Mutating a minibinder against a Selenomonas transposase

The target is a transposase from Selenomonas, or possibly one domain of it.

Target sequence: MLNFAWNQERALEVRAEEARADGRQEGRQEGRQEGLTASIRNVMHSMNFSVEKAMDVLQIPADERAKYAALVGQHV

Starting binder sequence: MSREEKKRMIIKVFRLIFRLFNDFQEELRDIERRNPGGGSDEGRREIERIIERFIEQLRFLMAVLMYILFS

Backbone model:
């Protein structure tokens, strides 16, 4: 009885910690995307660069450039 | 890039750095106001988002500074 209840409580604690860790990682991923999108806009505005030039300076990977170009256009 | 152009752009970068820090501090104060006690899962998620956004924007400003210095 006590070992079963203790094991159930430990399993729930592990699942709760996994959910909290997932939430923190999702926050970091969202923050990274938001920061890079804002950075591209800031370069375009402050330096009068095209979106392509901004992404060159920030060294955005080629396979992500379509994504960030779309995100930059969404926040107009 | 001329020396005068570099100077003007460097000044812009420093202004952006100061604004970035002020905005970051204000966002942290806003999170604390919305999550008194500091322990909510939503509050911790928001803190992680704000910190990572700040780190990325700071890395961007360093990259721009390097571009100015070596262009």
């Amino acid at each position: 009885m006590l070992n079963f209840a203790w094991n159930q409580e430990r399993a729930l604690e592990v699942r709760a910690e996994e959910a909290r860790a997932d939430g923190r990682q999702e926050g970091r991923q969202e923050g990274r995307q938001e920061g890079l999108t804002a950075s591209i806009r800031n370069v375009m505005h402050s330096m009068n660069f095209s979106v392509e030039k901004a992404m060159d300076v920030l060294q955005i990977p080629a396979d992500e450039r379509a994504k960030y170009a779309a995100l930059v256009g969404q926040h107009v | 890039m001329s020396r005068e152009e570099k100077k003007r752009m460097i000044i812009k970068v420093f202004r952006l750095i100061f604004r970035l820090f002020n905005d970051f501090q204000e966002e942290l104060r806003d999170i604390e106001r919305r999550n008194p006690g500091g322990g909510s899962d939503e509050g911790r998620r928001e803190i992680e988002r704000i910190i990572e956004r700040f780190i990325e924007q700071l890395r961007f400003l360093m990259a721009v500074l390097m571009y100015i210095l070596f262009s």

All structures and binding outcomes here are computed predictions, not measurements.

Step 1 puts Y67W into the starting binder, and the mutation is predicted to favor binding. Binder Tyr67, in the second helix, rests against target Phe49 and Val57 and hydrogen-bonds to target Lys53. Tryptophan gives up the hydrogen bond but lies against all three, so its broader ring probably covers this largely nonpolar patch better. Elsewhere, binder Met9 reaches target Phe49, and binder Glu52 gains a salt bridge to target Arg32. The variant becomes the current lead.

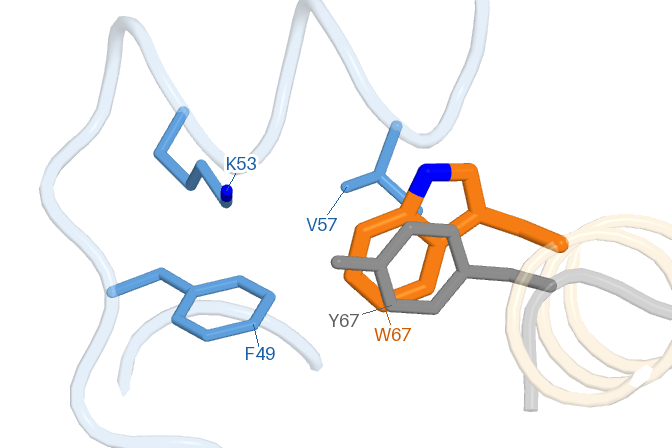
Y67W beside target Phe49, Lys53 and Val57, with the old side chain gray, the new one orange and target residues blue. In every panel, a dashed line is a polar contact in that particular model; the description keeps to bonds found in a majority of the models.

Step 2 tries E48D/E56Y, and predicted affinity falls far below that of the current lead. The shorter binder Asp48 moves its salt bridge from target Arg28 to Arg24. Binder Tyr56 stays against target Arg32 but loses the glutamate's contact with target Gly35. Either mutation could be responsible, and neither is kept.

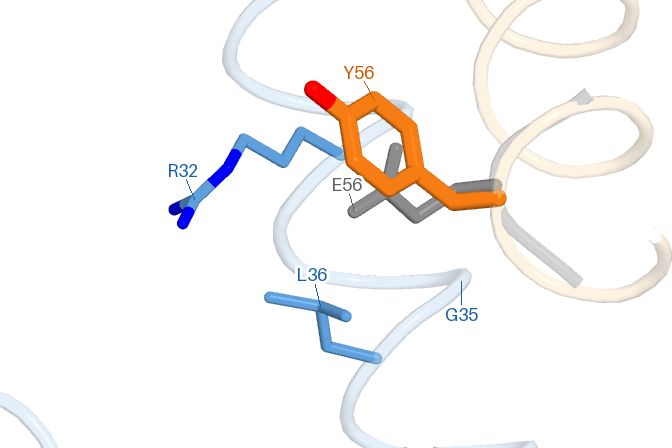
E56Y with target Arg32, Gly35 and Leu36.

In step 3, the variant with E48D alone is modelled to engage the target about as strongly as the current lead. Here aspartate forms salt bridges with both target Arg24 and Arg28. Since the shorter acid is tolerated, the previous loss likely comes from E56Y, alone or in combination. The binder keeps Glu48.

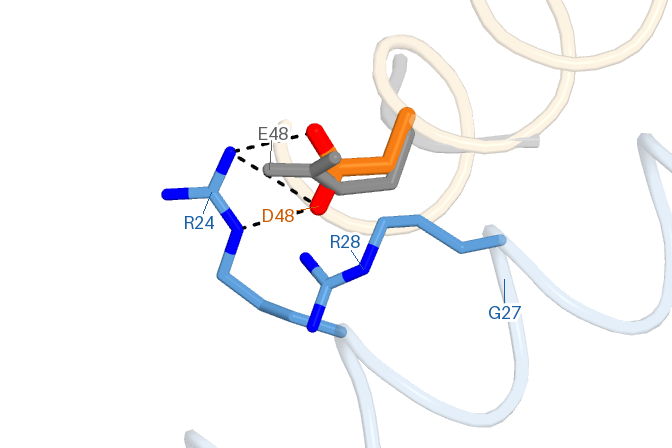
E48D with target Arg24, Gly27 and Arg28.

With R44Q/R53K in step 4, predicted binding is enhanced. Binder Arg44 sits near target Arg20 and Arg24, which share its positive charge, whereas neutral glutamine only grazes Arg24. Binder Lys53 lies along target Gly31, Glu34 and Gly35 as arginine does, but without the salt bridge to Glu34. Relief of repulsion is a plausible cause, though the pair does not isolate it. Both mutations join the current lead.

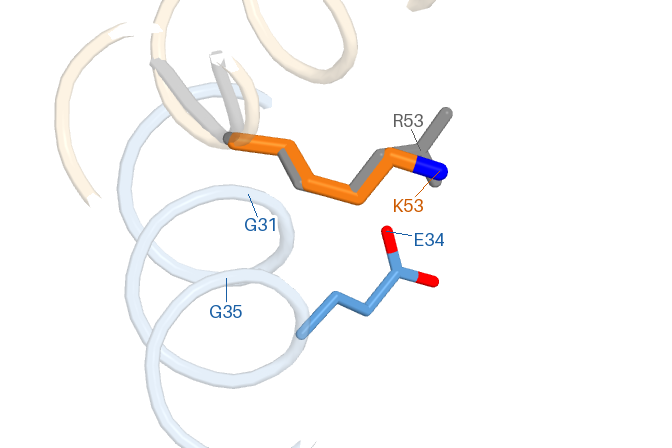
R53K with target Gly31, Glu34 and Gly35.

Step 5, D41N/R49L, severely compromises predicted affinity. Binder residue 41 shifts from target Arg20 to Ala19. Binder Leu49 still meets target Gly27 and Glu30 but cannot replace the arginine's salt bridge to target Glu34. Farther off, binder Lys12 loses its hydrogen bond to the backbone of target Ser46. The missing charges may explain the loss, and the pair is dropped.

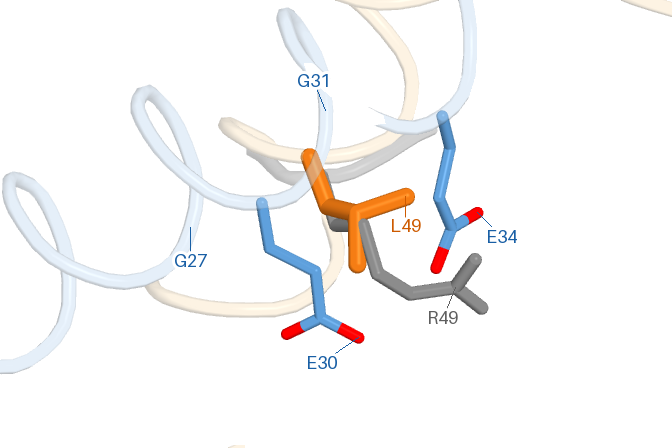
R49L with target Gly27, Glu30, Gly31 and Glu34.

Step 6 places R45K in the current lead, where it seems inconsequential for predicted binding. Binder Arg45 touches target Gly23 and forms a salt bridge with target Glu26. Lysine preserves both interactions, and it also reaches target Gly27 and pairs with Glu30. Either positive side chain apparently suits this acidic patch, and Arg45 stays.

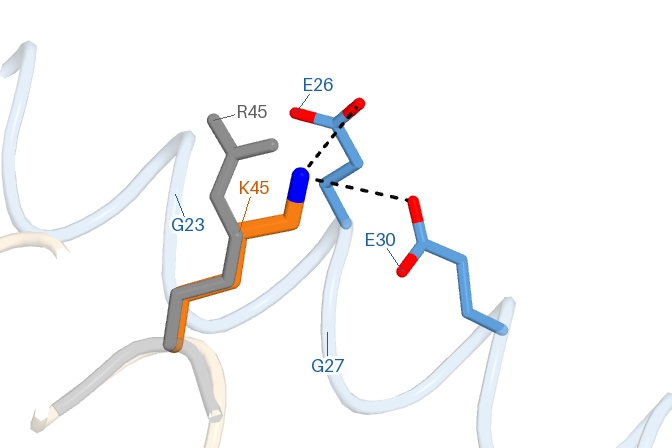
R45K with target Gly23, Glu26, Gly27 and Glu30.

Following E48R/E56A in step 7, computed affinity decreases sharply. At binder position 48, attraction to target Arg28 gives way to two positive charges side by side. Binder Ala56 still touches target Gly35 but no longer reaches Arg32. Both mutations remove an acid facing a target arginine, which plausibly costs binding, and both are discarded.

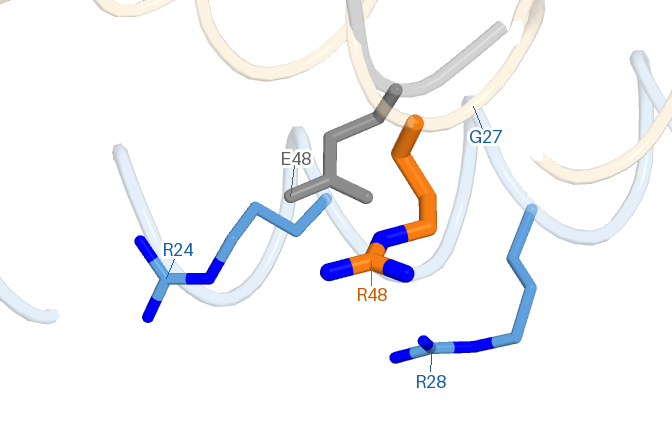
E48R with target Arg24, Gly27 and Arg28.

The M9I/R49M variant of step 8 is predicted to engage the target far less strongly than the current lead. Before mutation, binder Met9 nestles against target Met47 and Phe49, and binder Arg49 pairs with target Glu34. The variant cannot be placed reliably on the target, so there are no new contacts to explain the loss. It is set aside.

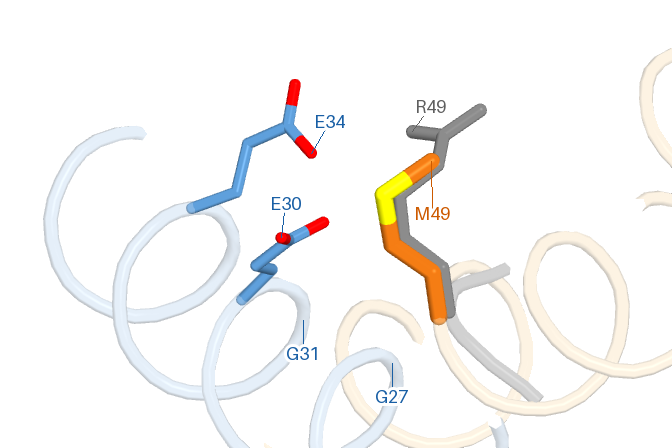
R49M with target Gly27, Glu30, Gly31 and Glu34.

In the presence of K53L/F60M, at step 9, modelled binding is greatly diminished. In the current lead, binder Lys53 runs past target Glu34, and binder Phe60 sits among target Leu36, Ser39, Leu58 and Ile60. Again the variant's placement is too uncertain to show which replacement matters, and neither is retained.

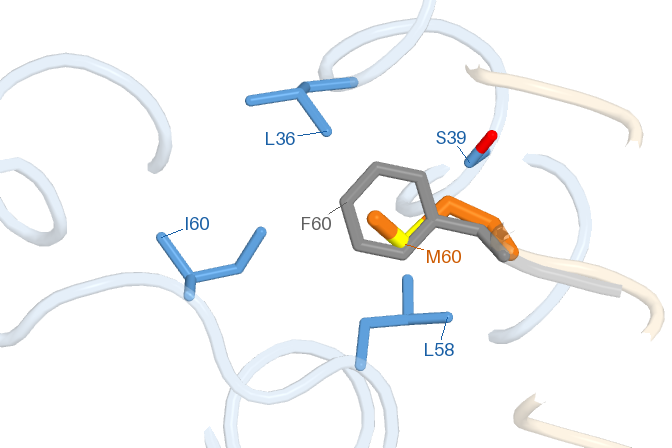
F60M with target Leu36, Ser39, Leu58 and Ile60.

Step 10 introduces R45E/R49F, which badly weakens predicted affinity. Binder Glu45 brings a negative charge close to target Glu26 and Glu30, where arginine offers a salt bridge. Binder Phe49 covers target Gly27, Glu30, Gly31 and Glu34 but has no charge to pair with the acids. Covering this stretch seems a poor substitute for matching its charge, and the pair is rejected.

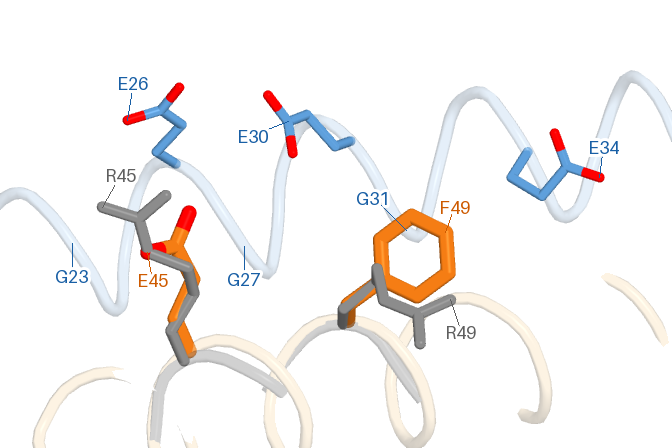
R45E/R49F with target Gly23, Glu26, Gly27, Glu30, Gly31 and Glu34.

In step 11, E52A/Q57M seems to make little difference to computed binding. Binder Ala52 stays against target Arg28 and Gly31 but loses the salt bridge to Arg32. Binder Met57 meets target Gly35 and Ala38, just as glutamine does. That salt bridge may therefore be dispensable, unless methionine compensates for it. The current lead is unchanged.

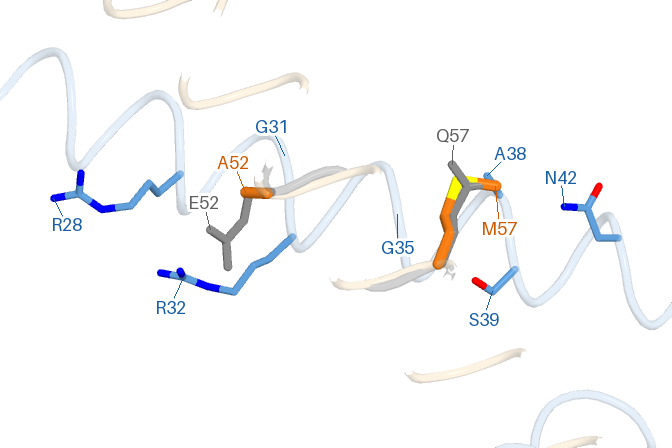
E52A/Q57M with target Arg28, Gly31, Arg32, Gly35 and Ala38.

After K53Q/F60L in step 12, predicted affinity drops steeply. Binder Gln53 loses contact with target Gly35, and the smaller binder Leu60 misses target Ile60 while still touching Leu36, Ser39 and Leu58. The salt bridge from binder Glu52 to target Arg32 also disappears. These modest changes do not clearly explain so large a loss. Neither mutation is kept.

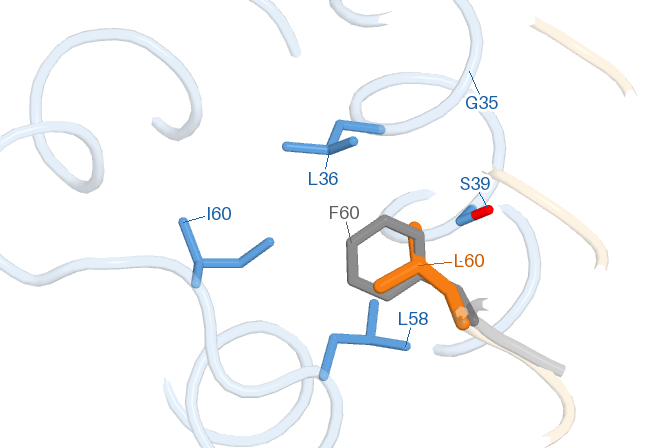
F60L with target Gly35, Leu36, Ser39, Leu58 and Ile60.

Step 13 tests K12M/F60I, a variant expected to hold the target less strongly than the current lead. Binder Met12 touches target Ser46 but cannot donate lysine's hydrogen bond to its backbone, and it loses contact with target Met47. Isoleucine at binder position 60 falls short of target Ile60. Either change may contribute, and the variant is dropped.

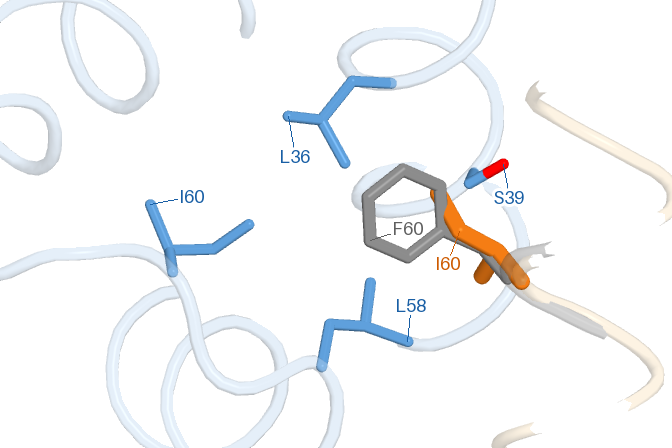
F60I with target Leu36, Ser39, Leu58 and Ile60.

With R45T/E56Q in step 14, predicted binding appears diminished. Binder Thr45 hydrogen-bonds to the backbone of target Gly23 but forfeits the salt bridge to Glu26. Binder Gln56 keeps the contacts with target Arg32 and Gly35, now without a negative charge. Weaker electrostatic attraction at either site could be the cause, and the current lead stands.

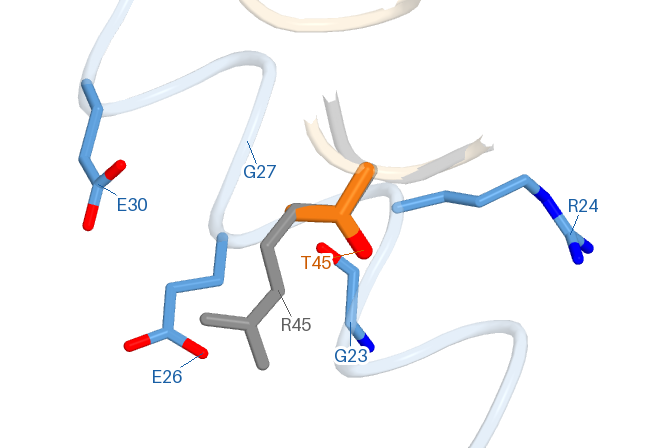
R45T with target Gly23, Arg24, Glu26, Gly27 and Glu30.

Step 15, R45Y/E56Q, also lowers computed affinity and is not adopted. Binder Tyr45 leans on target Glu26 and Gly27 without a salt bridge, while binder Gln56 again keeps its neighbors. A new hydrogen bond from binder Gln44 to target Arg24 does not make up the difference. Because this step and the previous one share E56Q, neither loss can be pinned on position 45.

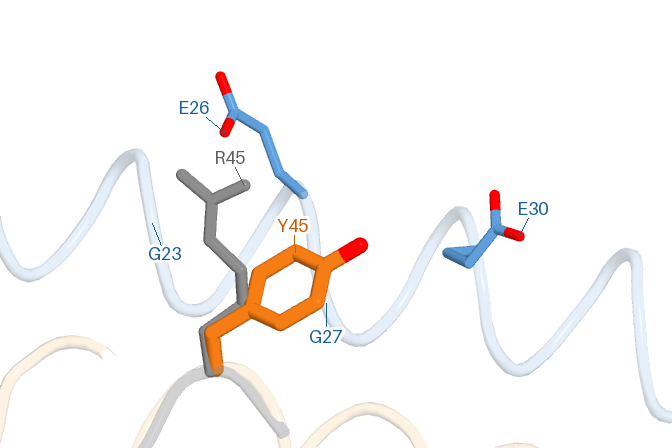
R45Y with target Gly23, Glu26, Gly27 and Glu30.

Step 16 places E48M/F60Y in the current lead, with little consequence for predicted binding. Binder Met48 stretches along target Arg24, Gly27 and Arg28 without the glutamate's salt bridge. Binder Tyr60 keeps target Leu36, Ser39 and Leu58 but not Ile60, and binder Gln44 again hydrogen-bonds to target Arg24. Neither lost interaction looks essential, although gains and losses may cancel. The pair is not carried forward.

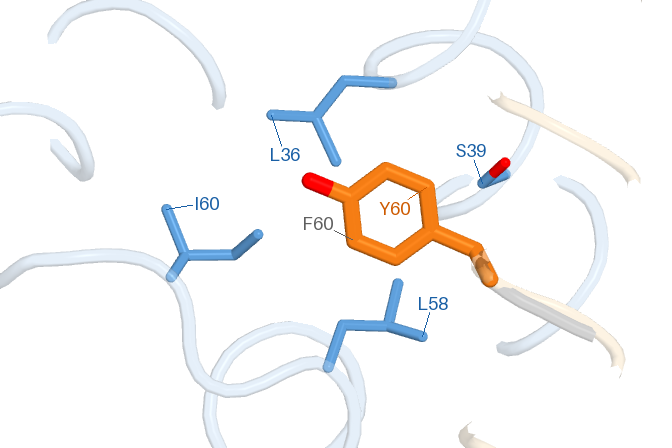
F60Y with target Leu36, Ser39, Leu58 and Ile60.

Following F60N/V64L in step 17, predicted affinity increases. Binder Asn60 gives up the ring's contacts with target Leu36 and Ile60, stays against Ser39 and Leu58, and adds a hydrogen bond to Ser39. Binder Leu64, like valine, only brushes target Val43, Met47 and Val57, while binder Glu56 now reaches target Leu36. A polar partner for the serine may outweigh the lost nonpolar contact. Leucine also favors helices more than valine does, so neither mutation can take sole credit. Both enter the current lead.

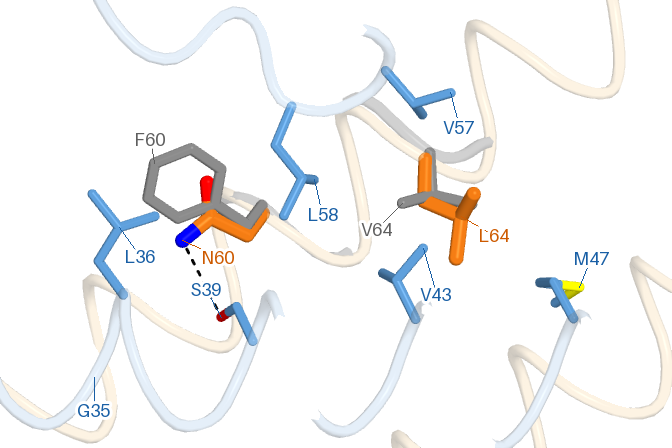
F60N/V64L with target Leu36, Ser39, Val43, Met47, Val57 and Leu58.

In step 18, the binder's E26R variant is modelled to engage the target about as strongly as the current lead. This position in the first helix makes no lasting target contact with either side chain, which probably explains why reversing its charge matters so little. The mutation is left out.

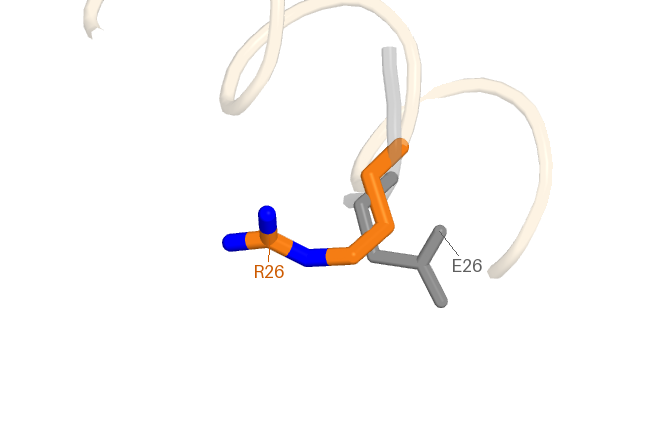
E26R on the binder, with no target residue close enough to draw.

The best design overall carries R44Q/R53K/F60N/V64L/Y67W. It is predicted to bind far better than the starting design, and its interface is modelled with confidence.

Final binder sequence: MSREEKKRMIIKVFRLIFRLFNDFQEELRDIERRNPGGGSDEGQREIERIIEKFIEQLRNLMALLMWILFS

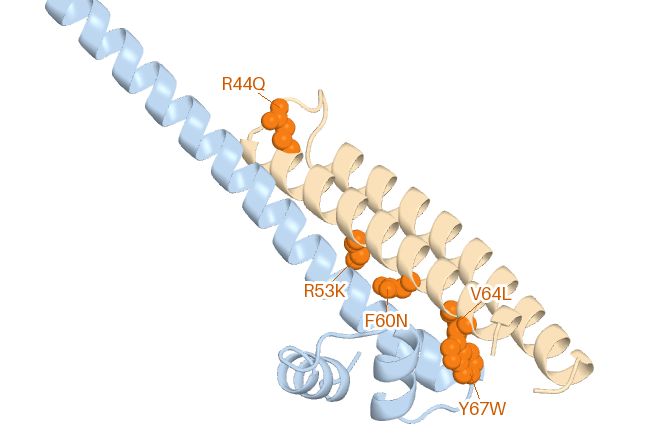
The final complex, with the target pale blue, the binder pale orange and side chains that differ from the start as orange spheres.

The predictions favor a binder whose second helix matches the charges along the target's glycine-rich helix. That means arginine or lysine at binder position 45 for target Glu26, and binder Arg49 and Lys53 near target Glu34. Opposite the target's arginines, they favor neutral Gln44 and acidic Glu56 on the binder. Binder position 48 accepts either acid, and methionine there or alanine at 52 is tolerated in the pairs tried.

At the more nonpolar end, the predictions favor binder Trp67 against target Phe49 and Val57, and binder Asn60, accompanied by Leu64, for a hydrogen bond to target Ser39. From the first helix, binder Met9 and Lys12 meet the target around Ser46 and Met47.

The changes to avoid are placing like charges face to face, removing the charge at binder positions 12, 45, 49, 53 or 56, and putting methionine, leucine or isoleucine at 60. These warnings all come from paired mutations, so each position's share of the predicted loss remains an inference.